Client: Which surface of the target does this binder cover?

Consultant: It lies mainly across a run of β-strands and nearby loops on a lipocalin-like domain-containing protein from Bradyrhizobium. It is an 80-residue minibinder that makes contact through its first and second helices. All structures and outcomes here come from prediction, not measurement.

Client: Here is the target sequence: MNRRGVFSTSVLMALGVALLPSNVLGQQKSIKEQLVGTWTFVSSTTKLPDGSPAWGTNSKGLLIFTENGYFSSQIVRSDLPKFASNNRTQGTPEENKAVVQGSIATFGTYTVDETKKTYTLKFEGSSFPNRAETEQTRAFTIAADELKIANPLTSVGGSSELVYKRAK

And here is the starting binder: FTLADVQIAIGQAKNLIMAIEFYNASKAEVKKAKEEAKSGSPEALAKLDEAQQALAAAEDNVISNAKNLLRKLEQMRRQQ

This is the structural model for those sequences.
Amino acid sequence: MNRRGVFSTSVLMALGVALLPSNVLGQQKSIKEQLVGTWTFVSSTTKLPDGSPAWGTNSKGLLIFTENGYFSSQIVRSDLPKFASNNRTQGTPEENKAVVQGSIATFGTYTVDETKKTYTLKFEGSSFPNRAETEQTRAFTIAADELKIANPLTSVGGSSELVYKRAK
Amino acid sequence: FTLADVQIAIGQAKNLIMAIEFYNASKAEVKKAKEEAKSGSPEALAKLDEAQQALAAAEDNVISNAKNLLRKLEQMRRQQ
Repeated sequence: MNRRGVFSTSVLMALGVALLPSNVLGQQKSIKEQLVGTWTFVSSTTKLPDGSPAWGTNSKGLLIFTENGYFSSQIVRSDLPKFASNNRTQGTPEENKAVVQGSIATFGTYTVDETKKTYTLKFEGSSFPNRAETEQTRAFTIAADELKIANPLTSVGGSSELVYKRAK
Repeated sequence: FTLADVQIAIGQAKNLIMAIEFYNASKAEVKKAKEEAKSGSPEALAKLDEAQQALAAAEDNVISNAKNLLRKLEQMRRQQ
């Protein structure tokens, strides 16, 4: 049983590199101020139970943190089937399964711990309903326009690293 | 409450166990990073800071997962 290498390596490697460059200009933006804004999805290490990448190579997504303490997040695979019916209530079982497995939307509130350099999400709603009304704390790093997030528990199980780029 | 409620609560308990395992792994990484930081090298000191940040998040996440489980159990108790 492999209990330790994946969690420790991913989380530790992501955090240290991003923080050092952001202080080079002498500007002292708070971590929340750096986090606020819109981020576009780049990649994820999330794996499905069969070991294949959950988000493939071309998924799209947005992650938005607002100044007044809200977040919104969506990731959608690029290879989702179109519904033959052109009606979202009349998908085939295969279409419905592919869309459920290949997309995630969550939203709610967040807080930042400036000392620990973490944020805590309180999920108000999710397309994975077991996530609603739960909370999760994540470590993250920001380097210029790159945001790396350690997700300790994905909606398909296990941990992952998420990478985003700041939207222009 | 329903059988589905029990299954969700079991899932929350499994999430808490995984959070504890992750926390223990993070503690071990801090210990390793502290040994390497005895050299005083800037790289080793940066890795120690990184490991300490990860441990702080892991600790808070154990608490978050415990709250998630408790909240579900309280919900189930109110529904009887």

Each trial is compared with the incumbent, the best design so far. What is the net effect on binding when the start is altered to give the E29K variant?

Consultant: No net effect is predicted, so the start remains the incumbent. On binder helix 1, E29 rests against target L12, whereas K29 finds no lasting partner. The binder shifts, with its E50 leaving target L15 and G16 while its A57 and N61 settle against target R138 and T137. These gains and losses may cancel.

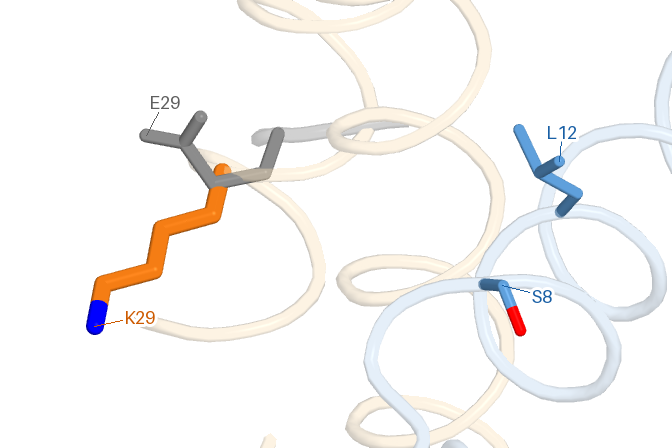
E29K is shown with the old side chain in gray, the new one in orange, and target S8 and L12 in blue. Each close-up shows one of several predicted models, with close polar atoms joined by dashes; some don't hold up in repeat predictions, and the text doesn't count them.

Client: Could N61T+R71Y cost the binder some of its grip?

Consultant: Yes, the predicted grip loosens, and neither change is kept. On binder helix 2, N61 hydrogen-bonds to the backbone of target T137, while R71 bonds to the backbone of target E133 and forms a salt bridge with E135. The variant cannot be placed reliably, so its contacts are unknown. Losing those polar links is a plausible cause, but either change could be responsible.

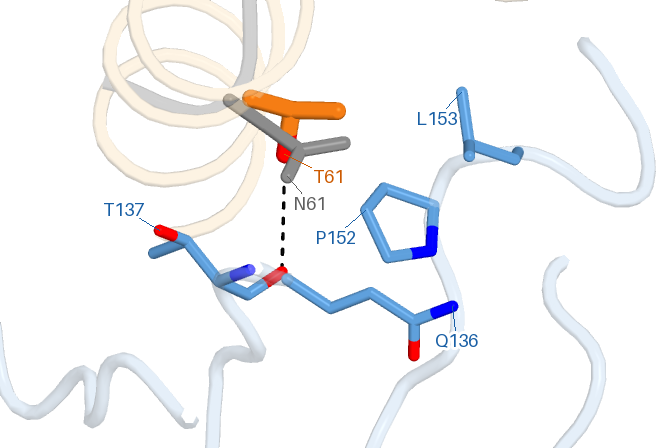
N61T is shown with target Q136, T137, P152 and L153.

Client: If Q53S were adopted, would it be worth keeping?

Consultant: Yes, predicted binding improves, and this becomes the incumbent. On helix 2, Q53 leans on target K117, while the shorter serine hydrogen-bonds to the backbone of target K116. The binder moves, giving up contacts with target L12, L15 and G16. Its D49 gains a salt bridge with target K117, its F22 meets target P152, and its E50 meets target T141. A small polar side chain may let the helix seat better.

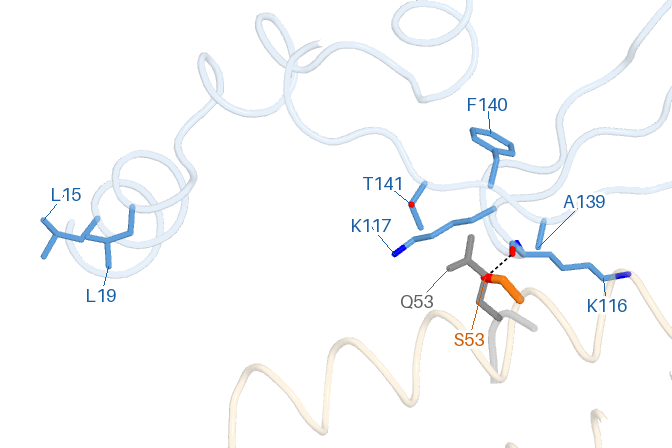
Q53S is shown with nearby target residues, including K116, K117 and A139.

Client: What is the net effect of F22M?

Consultant: Essentially none is predicted, so F22 stays. Its ring on helix 1 lies against target loop residues P152 and S159, which methionine only grazes. Elsewhere, binder S64 gains a hydrogen bond to target E135, which may offset the thinner packing.

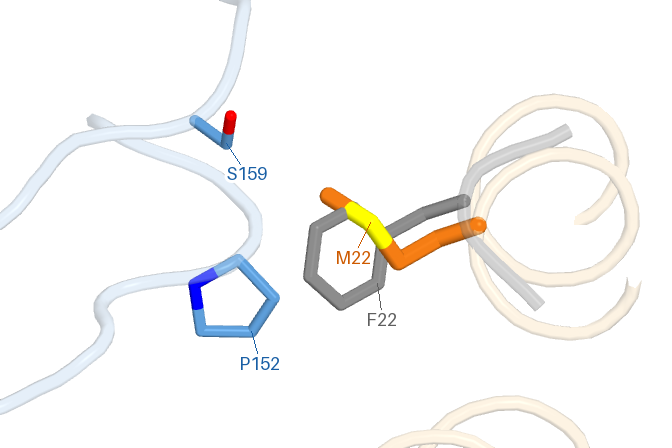
F22M is shown with target P152 and S159.

Client: Could E50W+S64F weaken the binder's hold?

Consultant: No, the modelled hold tightens greatly, and both helix 2 changes enter the incumbent. E50 touches only target T141, but W50 spreads over A139, F140, T141, K148, I149 and A150. S64 just brushes target E135, whereas F64 lies against T120, E135 and Q136. Binder D60 also gains a hydrogen bond to target T137. Broad rings probably suit these strands because they bury surface, including the carbon portions of polar side chains. This trial cannot divide the credit between them.

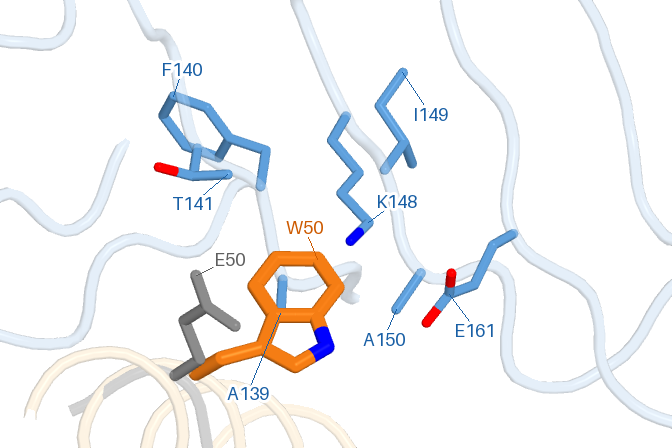
E50W is shown with target A139, F140, T141, K148, I149, A150 and E161.

Client: Would F64V be worth keeping?

Consultant: No, predicted binding declines sharply, so F64 stays. Valine retains target E135 but loses T120 and Q136. Binder D60 trades its hydrogen bond to target T137 for a salt bridge with K116, and binder A57 picks up target A139. This single change shows that position 64 matters in its own right, probably because a short, branched side chain cannot span the patch that the ring covers.

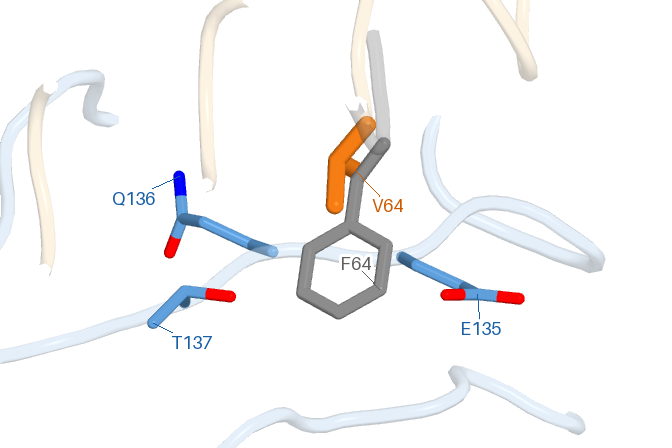
F64V is shown with target E135, Q136 and T137, with the old binder laid onto the new pose.

Client: What is the net effect of F22Y+N68E?

Consultant: A net loss in predicted binding, so the incumbent stands. Y22 keeps the contacts with target P152 and S159. On helix 2, N68 rests on target T134, but E68 only skims E133. Binder F64 slides from target T120 and Q136 toward T134, and binder D60 loses its hydrogen bond. Repulsion between E68 and the target's nearby glutamates could contribute, though neither change is isolated.

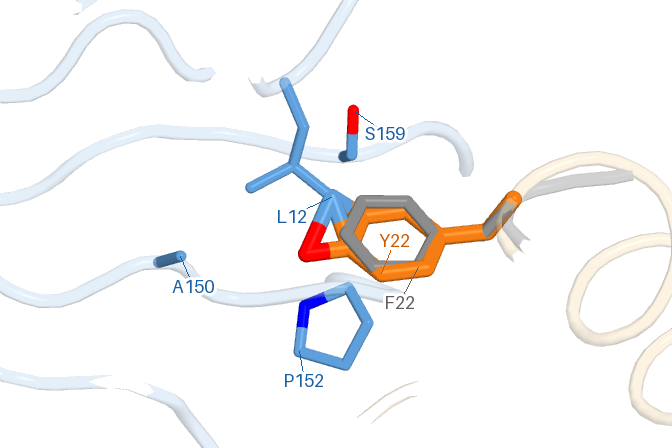
F22Y is shown with target L12, A150, P152 and S159, with the old binder laid onto the new pose.

Client: Could F22M+D60L cost the binder some grip?

Consultant: Yes, the predicted grip loosens greatly, and the pair is dropped. M22 keeps target S159 but loses P152. L60 still touches target T137 but cannot hydrogen-bond to it as aspartate does. Since F22M alone is about neutral in an earlier incumbent, D60L is the likelier cause.

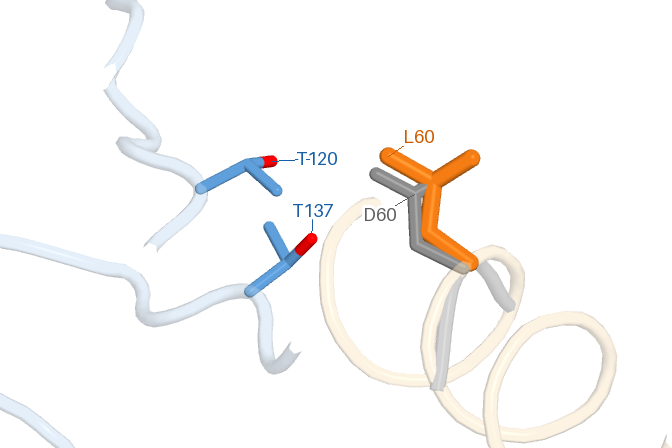
D60L is shown with target T120 and T137.

Client: If W50F+F64V were adopted, would it be worth keeping?

Consultant: No, computed binding declines steeply. F50 retains the tryptophan's partners except target K148, while V64 again reaches only target E135. F64V alone already brings a large loss, so this says little about whether phenylalanine could serve at position 50.

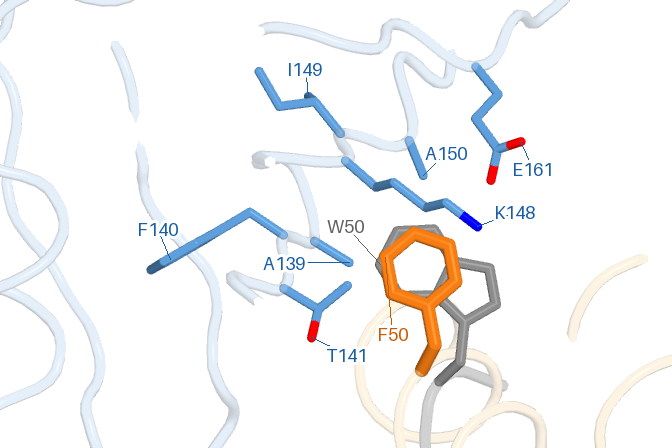
W50F is shown with target A139, F140, T141, K148, I149, A150 and E161.

Client: What does A57Q+D60E do to binding overall?

Consultant: A large net loss is predicted, and the incumbent holds. On helix 2, A57 fits against target T137 and R138, one turn from binder D60 and its hydrogen bond. The variant has no dependable placement from which to read contacts. Both side chains grow longer, so crowding against the strand is a reasonable guess.

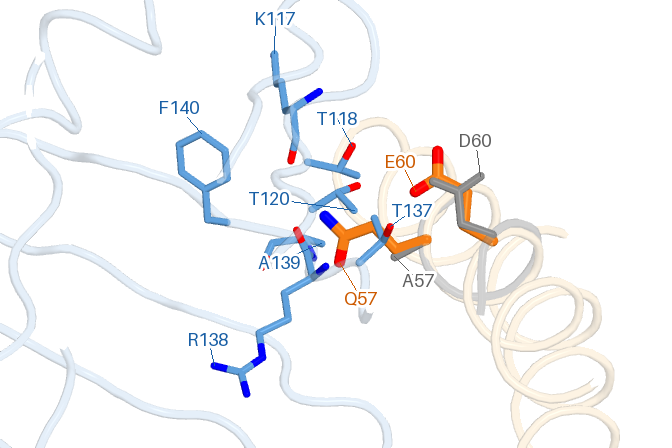
A57Q+D60E is laid onto the earlier design's pose, near target residues including T137, R138 and A139.

Client: Could W50Y+A57E loosen the grip?

Consultant: Yes, the modelled grip is far weaker, and neither change is kept. The pair replaces both the tryptophan spanning two target strands and the alanine against target T137 and R138. Where this variant sits is also uncertain. Both trials that enlarge position 57 fare badly, which suggests limited room, but each carries a second change.

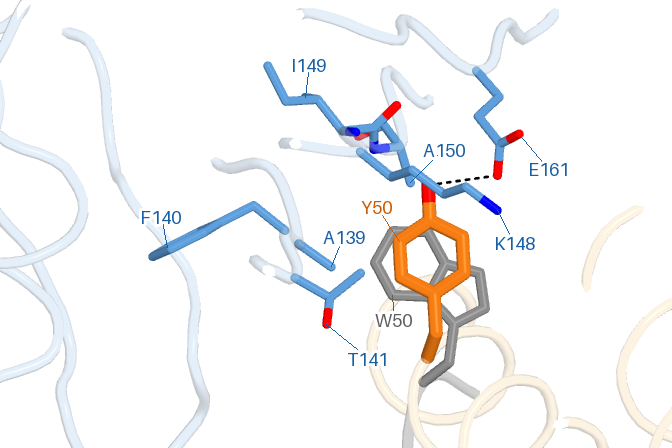
W50Y is shown with target A139, F140, T141, K148, I149, A150 and E161.

Client: Would D60M+N65F be worth adopting?

Consultant: No, predicted binding declines. M60 touches target T137 without the hydrogen bond. On helix 2, N65 hardly reaches target L153, while F65 lies against both L153 and Q136, and binder F64 loses its contact with Q136. The added ring may compete with its neighbor, or simply fail to repay the missing bond.

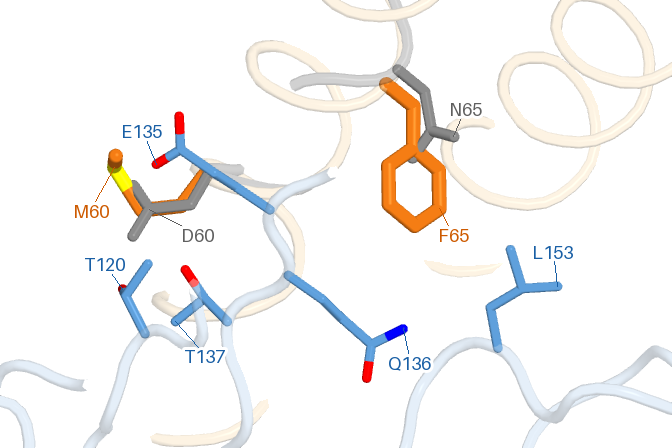
D60M+N65F is shown with target T120, E135, Q136, T137 and L153.

Client: What is the net effect of D60S alone?

Consultant: A net loss is expected, so D60 stays. Serine still touches target T137 but makes no hydrogen bond to it. The binder shifts, with its W50 losing target K148 and its F64 moving from target T120 and Q136 toward T134. Polarity alone seems insufficient here, and aspartate's reach and geometry may help keep both rings seated.

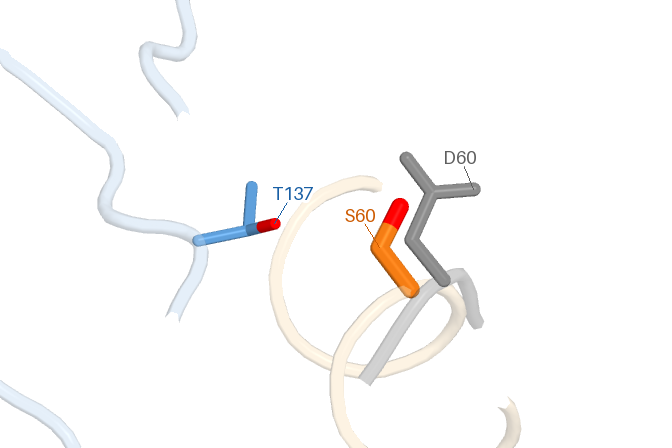
D60S is shown with target T137, with the old binder laid onto the new pose.

Client: Could F22Y+N65E cost the binder some of its hold?

Consultant: No, the predicted hold tightens, and this becomes the incumbent. Y22 rests on target P152 and S159 as phenylalanine does, and E65, like asparagine, only brushes target L153. The contacts do not explain the gain, and neither change can be credited alone. F22Y appears in both a winning and a losing pair, which adds to the suspicion that N68E drives that earlier loss.

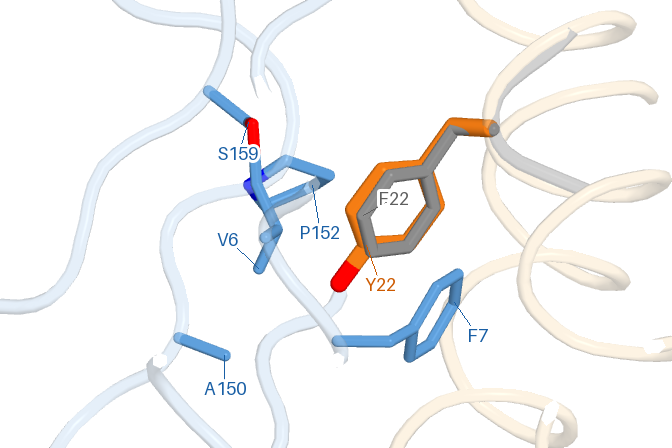
F22Y is shown with target V6, F7, A150, P152 and S159, with the old binder laid onto the new pose.

Client: If A46L+S53D were adopted, would it be worth keeping?

Consultant: No, predicted binding declines sharply. Position 46 on helix 2 has no stable target contact with either side chain. D53 gains packing and a salt bridge with target K117 but gives up serine's bond to the backbone of K116. Binder D49 loses its packing on target K117, and binder N68 leaves target T134. The backbone bond may be worth more than another acid near that lysine, though an effect of A46L cannot be excluded.

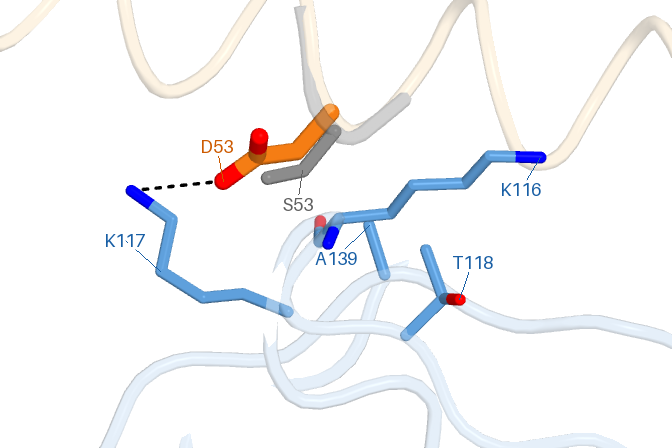
S53D is shown with target K116, K117, T118 and A139.

Client: What is the net effect of N15I+A56I?

Consultant: A net loss in computed binding, so both are dropped. Position 15 on helix 1 still touches target L153, and position 56 on helix 2 still touches target K116. Binder M18 and E65 even gain packing on target G157 and L153, respectively. The contacts offer no clear reason for the loss.

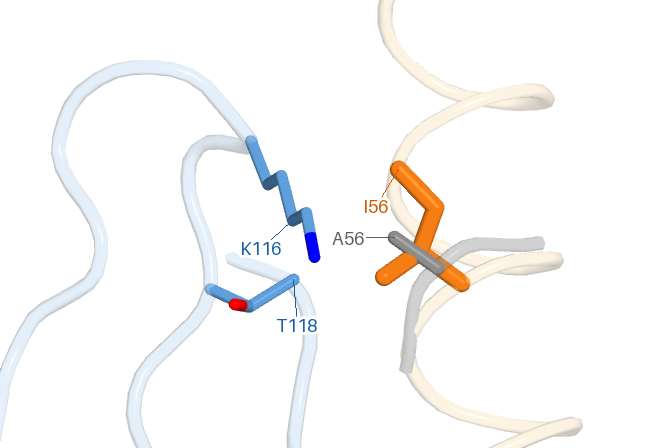
A56I is shown with target K116 and T118.

Client: Which design comes out best overall?

Consultant: The one carrying F22Y+E50W+Q53S+S64F+N65E, which is predicted to bind far better than the start and has a confidently modelled interface. Its sequence is: FTLADVQIAIGQAKNLIMAIEYYNASKAEVKKAKEEAKSGSPEALAKLDWAQSALAAAEDNVIFEAKNLLRKLEQMRRQQ

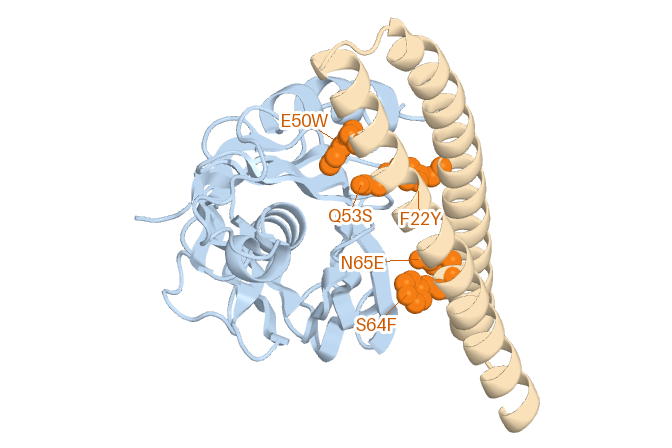
The whole final complex is shown with the target in pale blue, the binder in pale orange, and side chains that differ from the start as orange spheres.

Client: What does this target want from a binder?

Consultant: The predictions favor helix 2 lying along the strands with two large aromatic side chains, W50 over target A139 to T141, I149 and A150, and F64 over target T120, E135 and Q136. Only F64 has the support of a single change. Between them, the predictions favor compact hydrogen-bonding residues: S53 to the backbone of target K116, D60 to target T137, and N61 to that threonine's backbone. Binder D49 pairs with target K117, and binder N68 rests on target T134. On helix 1, N15 and M18 cover target L153, while Y22, favored together with E65, meets target P152 and S159.

The predictions argue against shrinking binder F64 to valine or replacing D60. Less certainly, because the changes come in pairs, they disfavor bulk at binder positions 56 and 57, acids at 53 and 68, and replacing N61 and R71 together.